The target is a core-binding (CB) domain-containing protein from Pirellulaceae, possibly just one domain of it. Its site is a mostly helical surface plus a short loop, with tryptophans set among acidic and basic side chains.

Target sequence: MPTSLESLVTKYLRSGNPAQRTREEYLTTLRKWSRWDGAVPLEELGRKEIREFLDWVHEDAATRQGTNPGRTANKIRSHLRAALSWA

Starting antibody Fv: VH: QVQLQQSGAELVKPGASVKLSCTPSGFTFTDHFYQWVKQRPEQGLEWIGRIFPRFNRIKYDPKFQGKATITADTSSNTAYLQLSSLTSEDTAVYYCASLLKIPDSDYRYEYWGQGTTVTVSS VL: DIEMTQSPSSLGVSVGEKVTMSCKSSQNLNDVDGKLTGLAWYQQKPGQSPKLLIYWASTRASGVPDRFTGTGSGTDFTLTISSVKAEDLAVYYCQQFYTSVSTFGAGTKLELK

Co-folded model of the target and the binder:
């Protein structure tokens, strides 16, 4: 049983055997999380923590030319939802 | 010019409380995490905890739960460390360090204050 | 919690000498793809605040001379100073920032022989 978000996503990706591009997109999501809060036990991961992370990513993307902050945040949310639902 | 200005030295009695401050200049207060680090005389560094003021998101080392309270005030752009029920073991230098968090960068922008000496004496 | 063990606790050196010091973690600090290792090294000179030298195990912070090299991954890490200068006499700390609750090692003190 995975104990952290990082181990959960890793096991999820192995179970689905996705294309390389999809795998890299999930790894990008994990690196952003790592930059924010590091590895975190799954029992400490709730809707508030995920919302705060997504808001942080959205706000940063909004400061950049050529990005769509809503799309960026929605993609990351979909990665987290998929992995968490699989568990 | 980036600086973290910490409050002045404290001489306090056992059982009292003290509140230390850390005020940055040269960057936006809410873009940084603020960490607190304890160093007893001739001892190593101990991580106490940190706060991300934008979301009031706080983490503590379990050893400091009940001893330390970390807060931030976005109206004064100041991070605080409160230490309660002081004993001689709390005599130390307390450092504030900020870390700029950028989702798309591996680069680490980290700044340290000058430290605040707390002396607990009977 | 993740324990960080540094060795040796102190090390006597001469100017110009190559030195290495060790940091070991009780848990693997690598991120999922092995590219982001949550390990930093700090230098603290007497009477001064700590200064970040190395982060992500091997990346030098801005302004840090290239004589400082961090290596290692997983649980075993090394800081190397290729040719010690007098200004390098300090205590060196490793720190894991792999989890949201960070931990420092006890330090390695670098002293003149």
């Amino acid at each position: 049983m995975p104990t952290s978000l990082e181990s959960l996503v890793t096991k999820y990706l192995r179970s689905g055997n996705p294309a390389q591009r999809t795998r890299e997109e999930y790894l990008t999501t994990l690196r952003k999380w790592s930059r924010w809060d590091g590895a975190v036990p799954l029992e400490e991961l709730g809707r508030k923590e995920i919302r705060e992370f997504l808001d942080w990513v959205h706000e940063d993307a909004a400061t950049r030319q050529g990005t769509n902050p809503g799309r960026t945040a929605n993609k990351i949310r979909s990665h987290l939802r998929a992995a968490l639902s699989w568990a | 010019q980036v600086q973290l200005q910490q409050s002045g030295a404290e001489l306090v009695k056992p059982g009292a409380s003290v509140k230390l401050s850390c005020t940055p200049s040269g960057f936006t207060f809410t873009d940084h995490f603020y960490q607190w680090v304890k160093q007893r005389p001739e001892q190593g560094l101990e991580w106490i905890g940190r706060i991300f003021p934008r979301f009031n998101r706080i983490k503590y080392d379990p050893k400091f739960q009940g001893k330390a309270t970390i807060t931030a005030d976005t109206s004064s752009n100041t991070a605080y460390l409160q230490l309660s029920s002081l004993t001689s073991e709390d005599t130390a230098v307390y450092y504030c360090a900020s870390l700029l968090k950028i989702p798309d960068s591996d680069y680490r922008y980290e700044y340290w204050g000058q430290g605040t000496t707390v002396t607990v004496s009977s | 919690d993740i324990e960080m063990t540094q060795s040796p606790s102190s090390l006597g050196v001469s100017v110009g000498e190559k030195v290495t010091m060790s940091c070991k973690s009780s848990q693997n600090l690598n991120d999922v793809d092995g590219k982001l290792t949550g390990l930093a090294w700090y230098q603290q000179k007497p009477g001064q605040s700590p200064k970040l030298l190395i982060y992500w195990a091997s990346t030098r912070a801005s302004g840090v001379p290239d004589r400082f090299t961090g290596t290692g991954s997983g649980t075993d890490f090394t800081l190397t100073i290729s040719s010690v200068k007098a200004e390098d006499l300090a205590v060196y700390y490793c720190q894991q920032f792999y989890t949201s609750v960070s931990t420092f090692g006890a330090g390695t003190k670098l002293e003149l022989k």

Numbering runs sequentially along each chain, not by an antibody scheme. All structures and effects here are computational predictions, unconfirmed by experiment. Each mutant is compared with the parent sequence, meaning the best design so far.

## Mutant 1: proline and glycine

Heavy-chain I to P at position 102, with light-chain T to G at position 99, gives lower predicted affinity, and neither edit is kept. Both original residues only graze the target, and the mutant cannot be placed reliably, so contacts explain little. Proline restricts a backbone and glycine loosens it, which may disturb the two CDR3 loops.

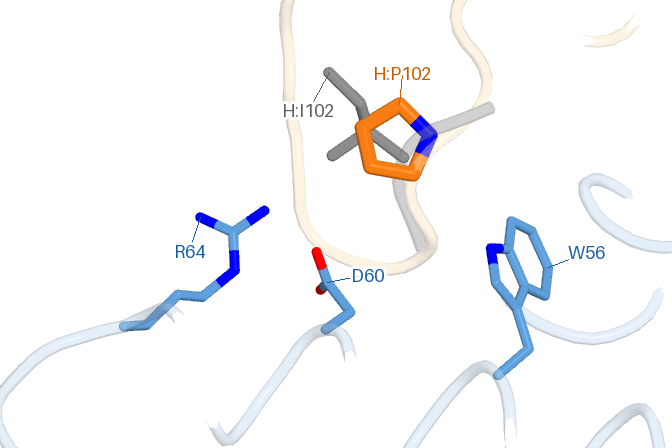
Heavy-chain I (gray) to P (orange) at position 102, with target W56, D60 and R64 in blue. Only one of the repeated predictions is pictured each time, with dashes for its possible hydrogen bonds; the text follows the consensus of the predictions, so the two can differ.

## Mutant 2: two tyrosines

With heavy-chain F to Y at position 55 and light-chain D to Y at position 33, predicted affinity is higher. In CDR-H2, the new ring still rests against target E52, D55 and W56, and adds contact with W36 and a hydrogen bond to the W56 backbone. The CDR-L1 edit trades a salt bridge to target R31 for packing against L27. Either tyrosine could be responsible, and both enter the parent sequence.

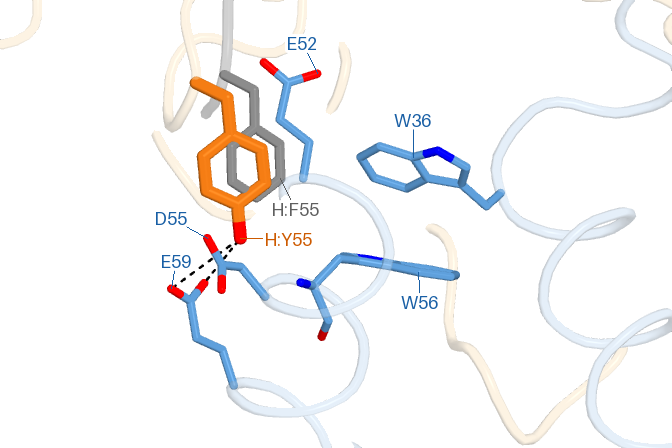
Heavy-chain F to Y at position 55, beside target W36, E52, D55 and W56.

## Mutant 3: heavy-chain aromatics

Heavy-chain F to Y at position 52 plus D to F at position 106 makes predicted affinity much lower, so both are dropped. In the parent sequence, heavy-chain F52 lies against target W36 and W56, while heavy-chain D106 pairs with target R35. No dependable complex emerges. The hydroxyl may crowd the tryptophans, and phenylalanine cannot replace a salt bridge.

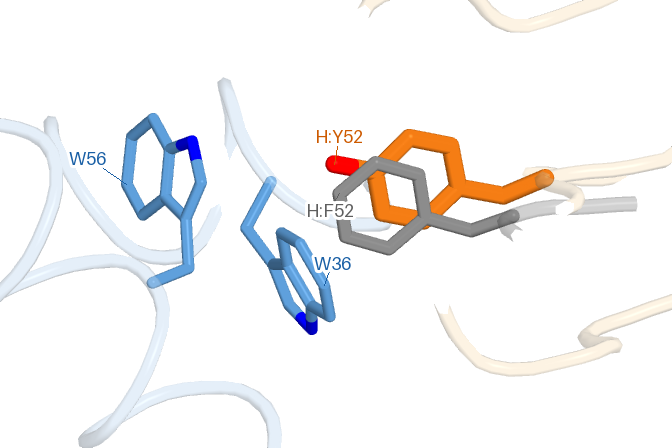
Heavy-chain F to Y at position 52, with target W36 and W56.

## Mutant 4: two glutamates

The edits are heavy-chain Y to E at position 55 and light-chain D to E at position 31. Predicted affinity is far lower, and the parent sequence stands. The binding mode is uncertain, but replacing a well-packed ring with an acid beside target E52 and D55 plausibly causes repulsion. The light-chain edit preserves a negative charge that already sits near target E6.

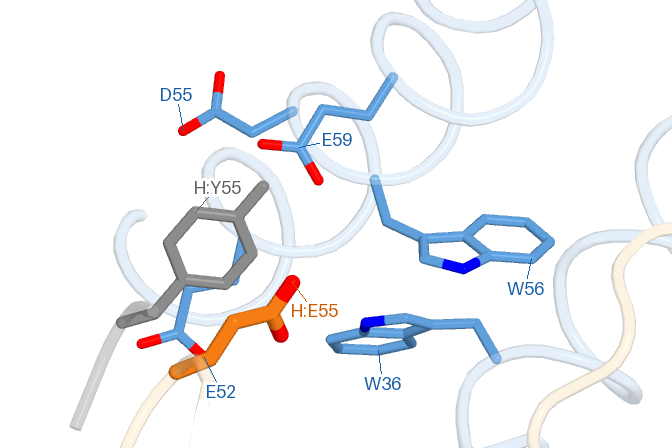
Heavy-chain Y to E at position 55, near target E52, D55, W56 and E59.

## Mutant 5: isoleucine and histidine

Combining heavy-chain F to I at position 52 with light-chain W to H at position 56 lowers predicted affinity sharply, and neither stays. The light-chain tryptophan only brushes target S34 and R35, whereas the phenylalanine meets target W36 and W56. Losing that flat ring seems the likelier cause, though there is no trustworthy structure to check.

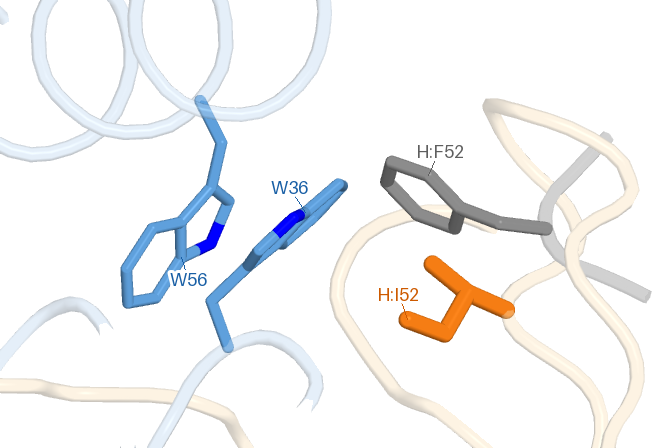
Heavy-chain F to I at position 52, beside target W36 and W56.

## Mutant 6: CDR-H3 and CDR-L1

Heavy-chain K to Y at position 101 and D to G at position 104 accompany light-chain K to I at position 35. Predicted affinity is much lower, and all are discarded. Beforehand, heavy-chain K101 hydrogen-bonds to the target W36 backbone, heavy-chain D104 bridges target K32 and R64, and light-chain K35 touches target R31. The new geometry is unresolved, but glycine cannot make those salt bridges.

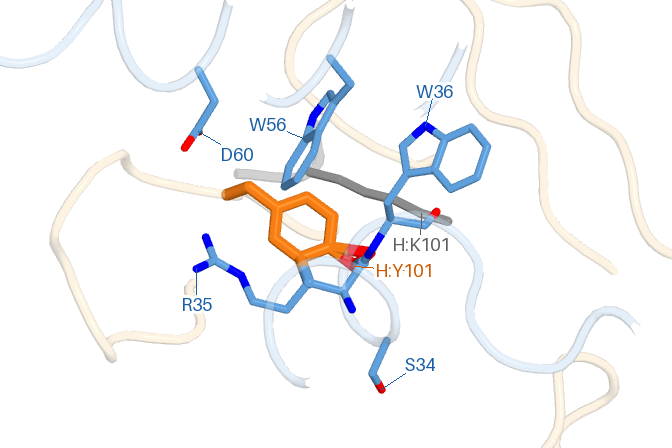
Heavy-chain K to Y at position 101, with target R35, W36 and W56.

## Mutant 7: two basic residues

After heavy-chain S to K at position 105 and D to R at position 106, predicted affinity is far lower, leaving the parent sequence unchanged. Both original residues engage target R35, the serine through its backbone and the aspartate through its charge. The mutant finds no convincing placement, perhaps because two positive side chains would now face an arginine.

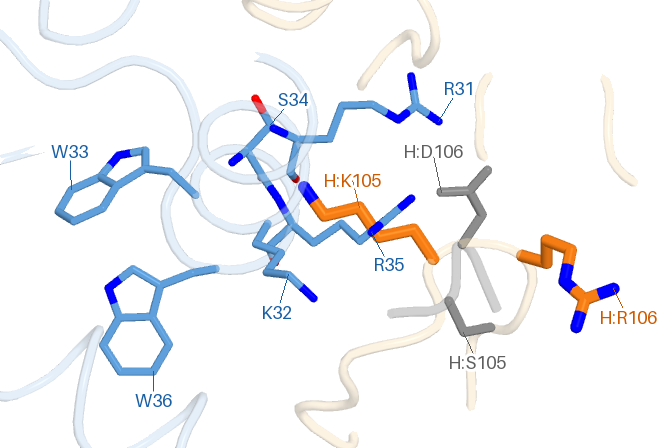
Heavy-chain S to K at position 105 and D to R at position 106, overlaid on the earlier pose near target R31, K32 and R35.

## Mutant 8: leucine and arginine

Heavy-chain D to L at position 104 and S to R at position 105 yield lower predicted affinity and are not retained. The leucine contacts target R35 and W56, and its backbone bonds to D60 and R64, but the salt bridges to K32 and R64 disappear. Heavy-chain R105 keeps the backbone bond to target R35, while heavy-chain P103 loses its own. The new packing apparently does not cover these losses.

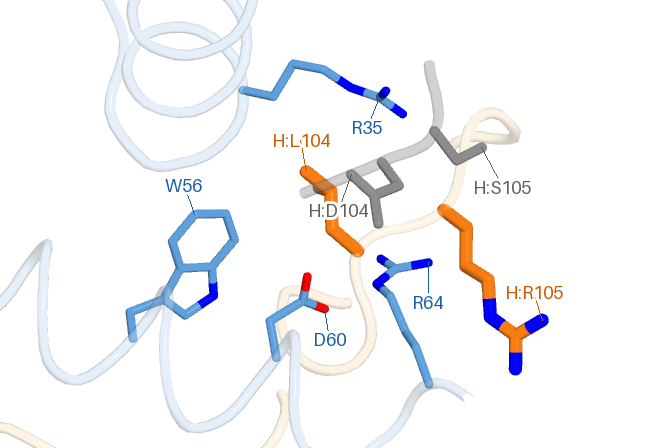
Heavy-chain D to L at position 104 and S to R at position 105, with the old binder overlaid on the new pose near target R35, W56, D60 and R64.

## Mutant 9: serine and isoleucine

For heavy-chain D to S at position 106 with light-chain T to I at position 99, predicted affinity is lower, so neither carries forward. Isoleucine turns a glancing contact with target A39 into packing, but serine gives up the salt bridge to target R35. Every mutant lacking this aspartate has fallen behind, suggesting its charge matters, although none isolates it.

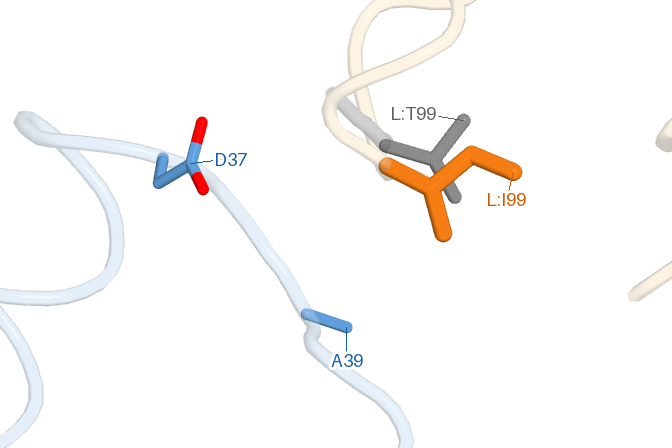
Light-chain T to I at position 99, beside target D37 and A39.

## Mutant 10: tyrosine and proline

Heavy-chain S to Y at position 105 comes with light-chain Y to P at position 98. Predicted affinity is much lower, and both are rejected. The antibody shifts, losing these positions' backbone hydrogen bonds to target R35 and A39, respectively. Proline has no amide hydrogen and limited flexibility, either of which could disrupt the pairing with A39.

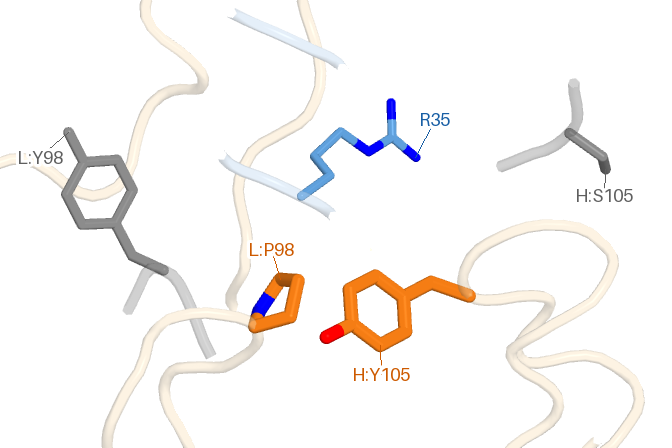
Heavy-chain S to Y at position 105 and light-chain Y to P at position 98, with the old binder overlaid on the new pose and target R35 drawn.

## Mutant 11: tyrosine and alanine

Pairing heavy-chain F to Y at position 33 with light-chain T to A at position 99 lowers predicted affinity, and the parent sequence stays. The ring exchanges packing against target W36 for a hydrogen bond to its backbone, while the alanine remains peripheral. Other contacts come and go without clearly explaining the result.

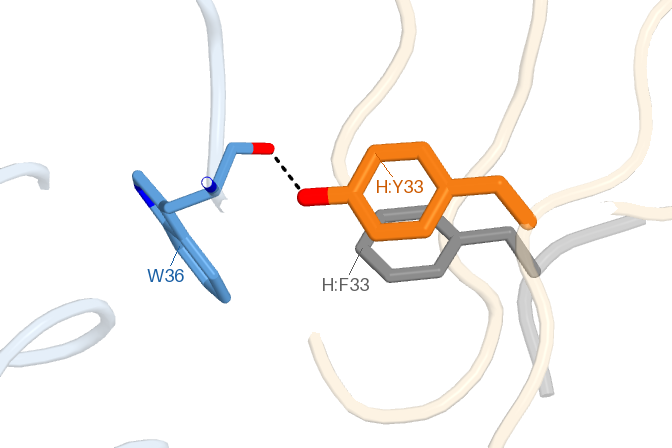
Heavy-chain F to Y at position 33, next to target W36.

## Mutant 12: arginine and asparagine

Heavy-chain I to R at position 102 and light-chain S to N at position 100 give higher predicted affinity, and both are adopted. Each replaces a residue making little contact. The arginine forms a salt bridge with target D60, despite nearby R64, and the asparagine hydrogen-bonds to target D37 and E44. Supplying partners for these acids is a plausible source of the gain.

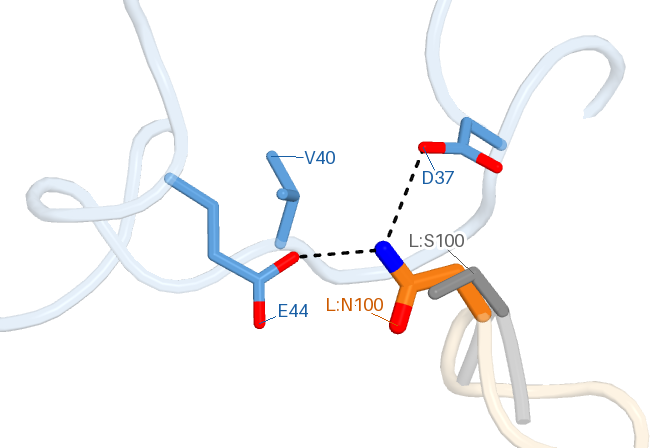
Light-chain S to N at position 100, with target D37, V40 and E44.

## Mutant 13: edits across three loops

With heavy-chain F to R at position 33 and R to M at position 108, plus light-chain D to W at position 31, predicted affinity is higher. All three join the parent sequence.

Heavy-chain R33 replaces packing against target W36 with a bond to its backbone and a salt bridge to D37, which the earlier tyrosine could not provide. Light-chain W31 removes an acid near target E6 and spreads across target W33, S34, G38 and A39. Heavy-chain position 108 has no consistent contact before or after. Together, the gains seem to outweigh losing the bonds from heavy-chain K59 to target E44 and light-chain N100 to target D37.

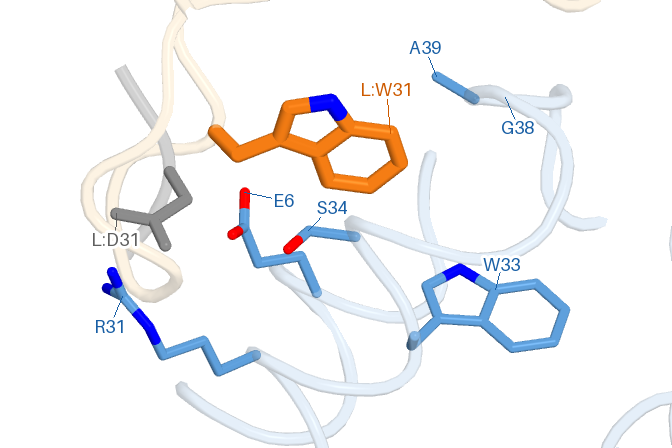
Light-chain D to W at position 31, with target E6, W33, S34, G38 and A39.

## Mutant 14: arginine and aspartate

Heavy-chain K to R at position 101, alongside light-chain W to D at position 31, leaves predicted affinity lower, and neither is kept. Arginine preserves the charge but loses lysine's bonds to the backbone of target R35 and W36. Aspartate bonds to target S34, yet surrenders the broad tryptophan contact and again approaches target E6. Both edits may contribute.

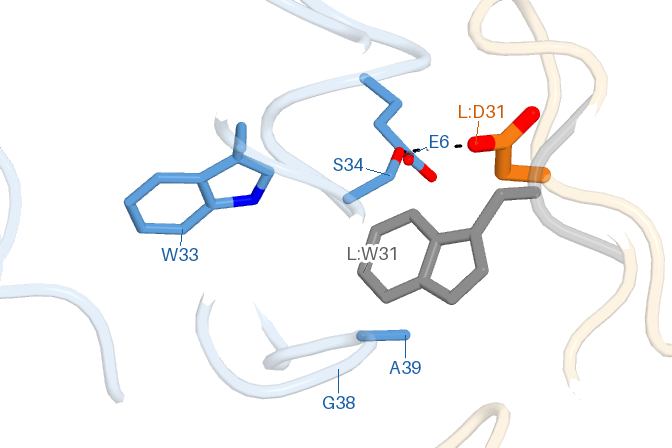
Light-chain W to D at position 31, near target E6, W33, S34 and A39.

## Mutant 15: phenylalanine and aspartate

Here heavy-chain Y to F at position 55 joins light-chain W to D at position 31, and predicted affinity is lower. Phenylalanine keeps the packing but loses the hydrogen bonds to target D55 and W56, while aspartate behaves as before. The shared decline with mutant 14 points toward light-chain W31 without proving its role. The parent sequence remains.

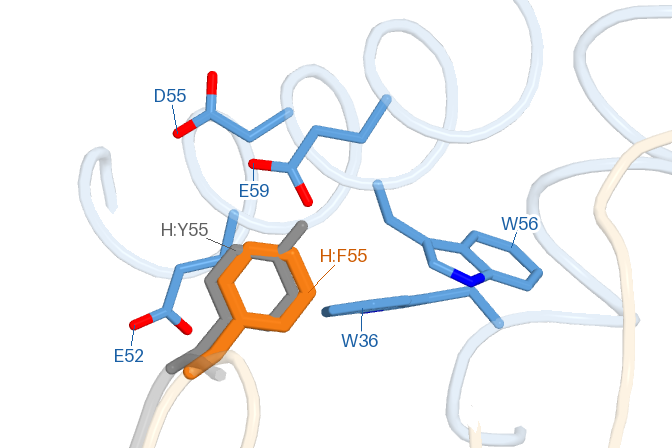
Heavy-chain Y to F at position 55, beside target W36, E52, D55 and W56.

## Mutant 16: two lysines

Heavy-chain R to K at position 54 and light-chain Y to K at position 98 leave predicted affinity about the same and are not adopted. The heavy-chain residue skims target D55 and E59 either way. Light-chain K98 loses packing against target A39 but keeps the backbone pairing, suggesting that the main chain matters more here than the ring.

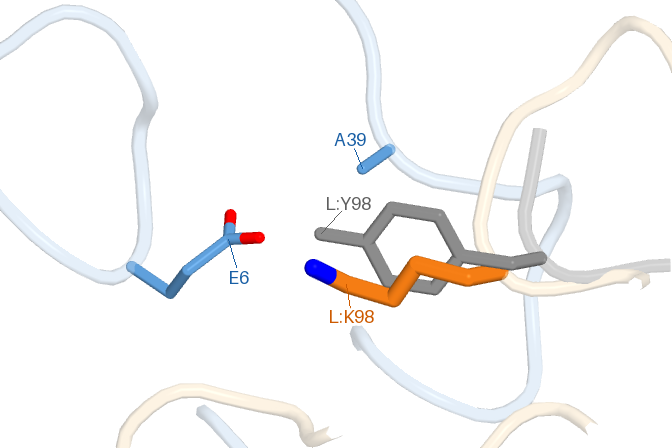
Light-chain Y to K at position 98, with target E6 and A39.

## What the predictions favor

The best design is mutant 13, which includes the edits of mutants 2 and 12 and has far higher predicted affinity than the start.

Final sequence: VH: QVQLQQSGAELVKPGASVKLSCTPSGFTFTDHRYQWVKQRPEQGLEWIGRIFPRYNRIKYDPKFQGKATITADTSSNTAYLQLSSLTSEDTAVYYCASLLKRPDSDYMYEYWGQGTTVTVSS VL: DIEMTQSPSSLGVSVGEKVTMSCKSSQNLNWVYGKLTGLAWYQQKPGQSPKLLIYWASTRASGVPDRFTGTGSGTDFTLTISSVKAEDLAVYYCQQFYTNVSTFGAGTKLELK

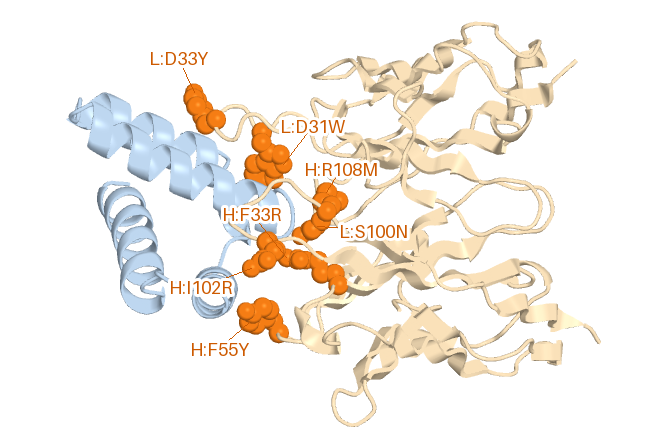
The final complex, with the target pale blue, the binder pale orange and side chains differing from the start as orange spheres.

Because edits always come in groups, individual preferences are inferences. The predictions favor aromatic rings at heavy-chain F52 and Y55 against target W36 and W56, with light-chain W31 covering the region around target G38 and light-chain Y33 meeting target L27 and L30.

They also favor locally matched charges. Heavy-chain R33, R50 and R57 surround target D37, and heavy-chain R102 meets target D60. Heavy-chain D104 and D106 face target R31, K32, R35 and R64. Heavy-chain K101 bonds to the target backbone, while heavy-chain position 105 and light-chain position 98 bond through their own backbones.

The predictions argue against an acid at heavy-chain position 55, replacing heavy-chain F52 or K101, removing or reversing the charges at heavy-chain positions 104 and 106, and proline at heavy-chain position 102 or light-chain position 98.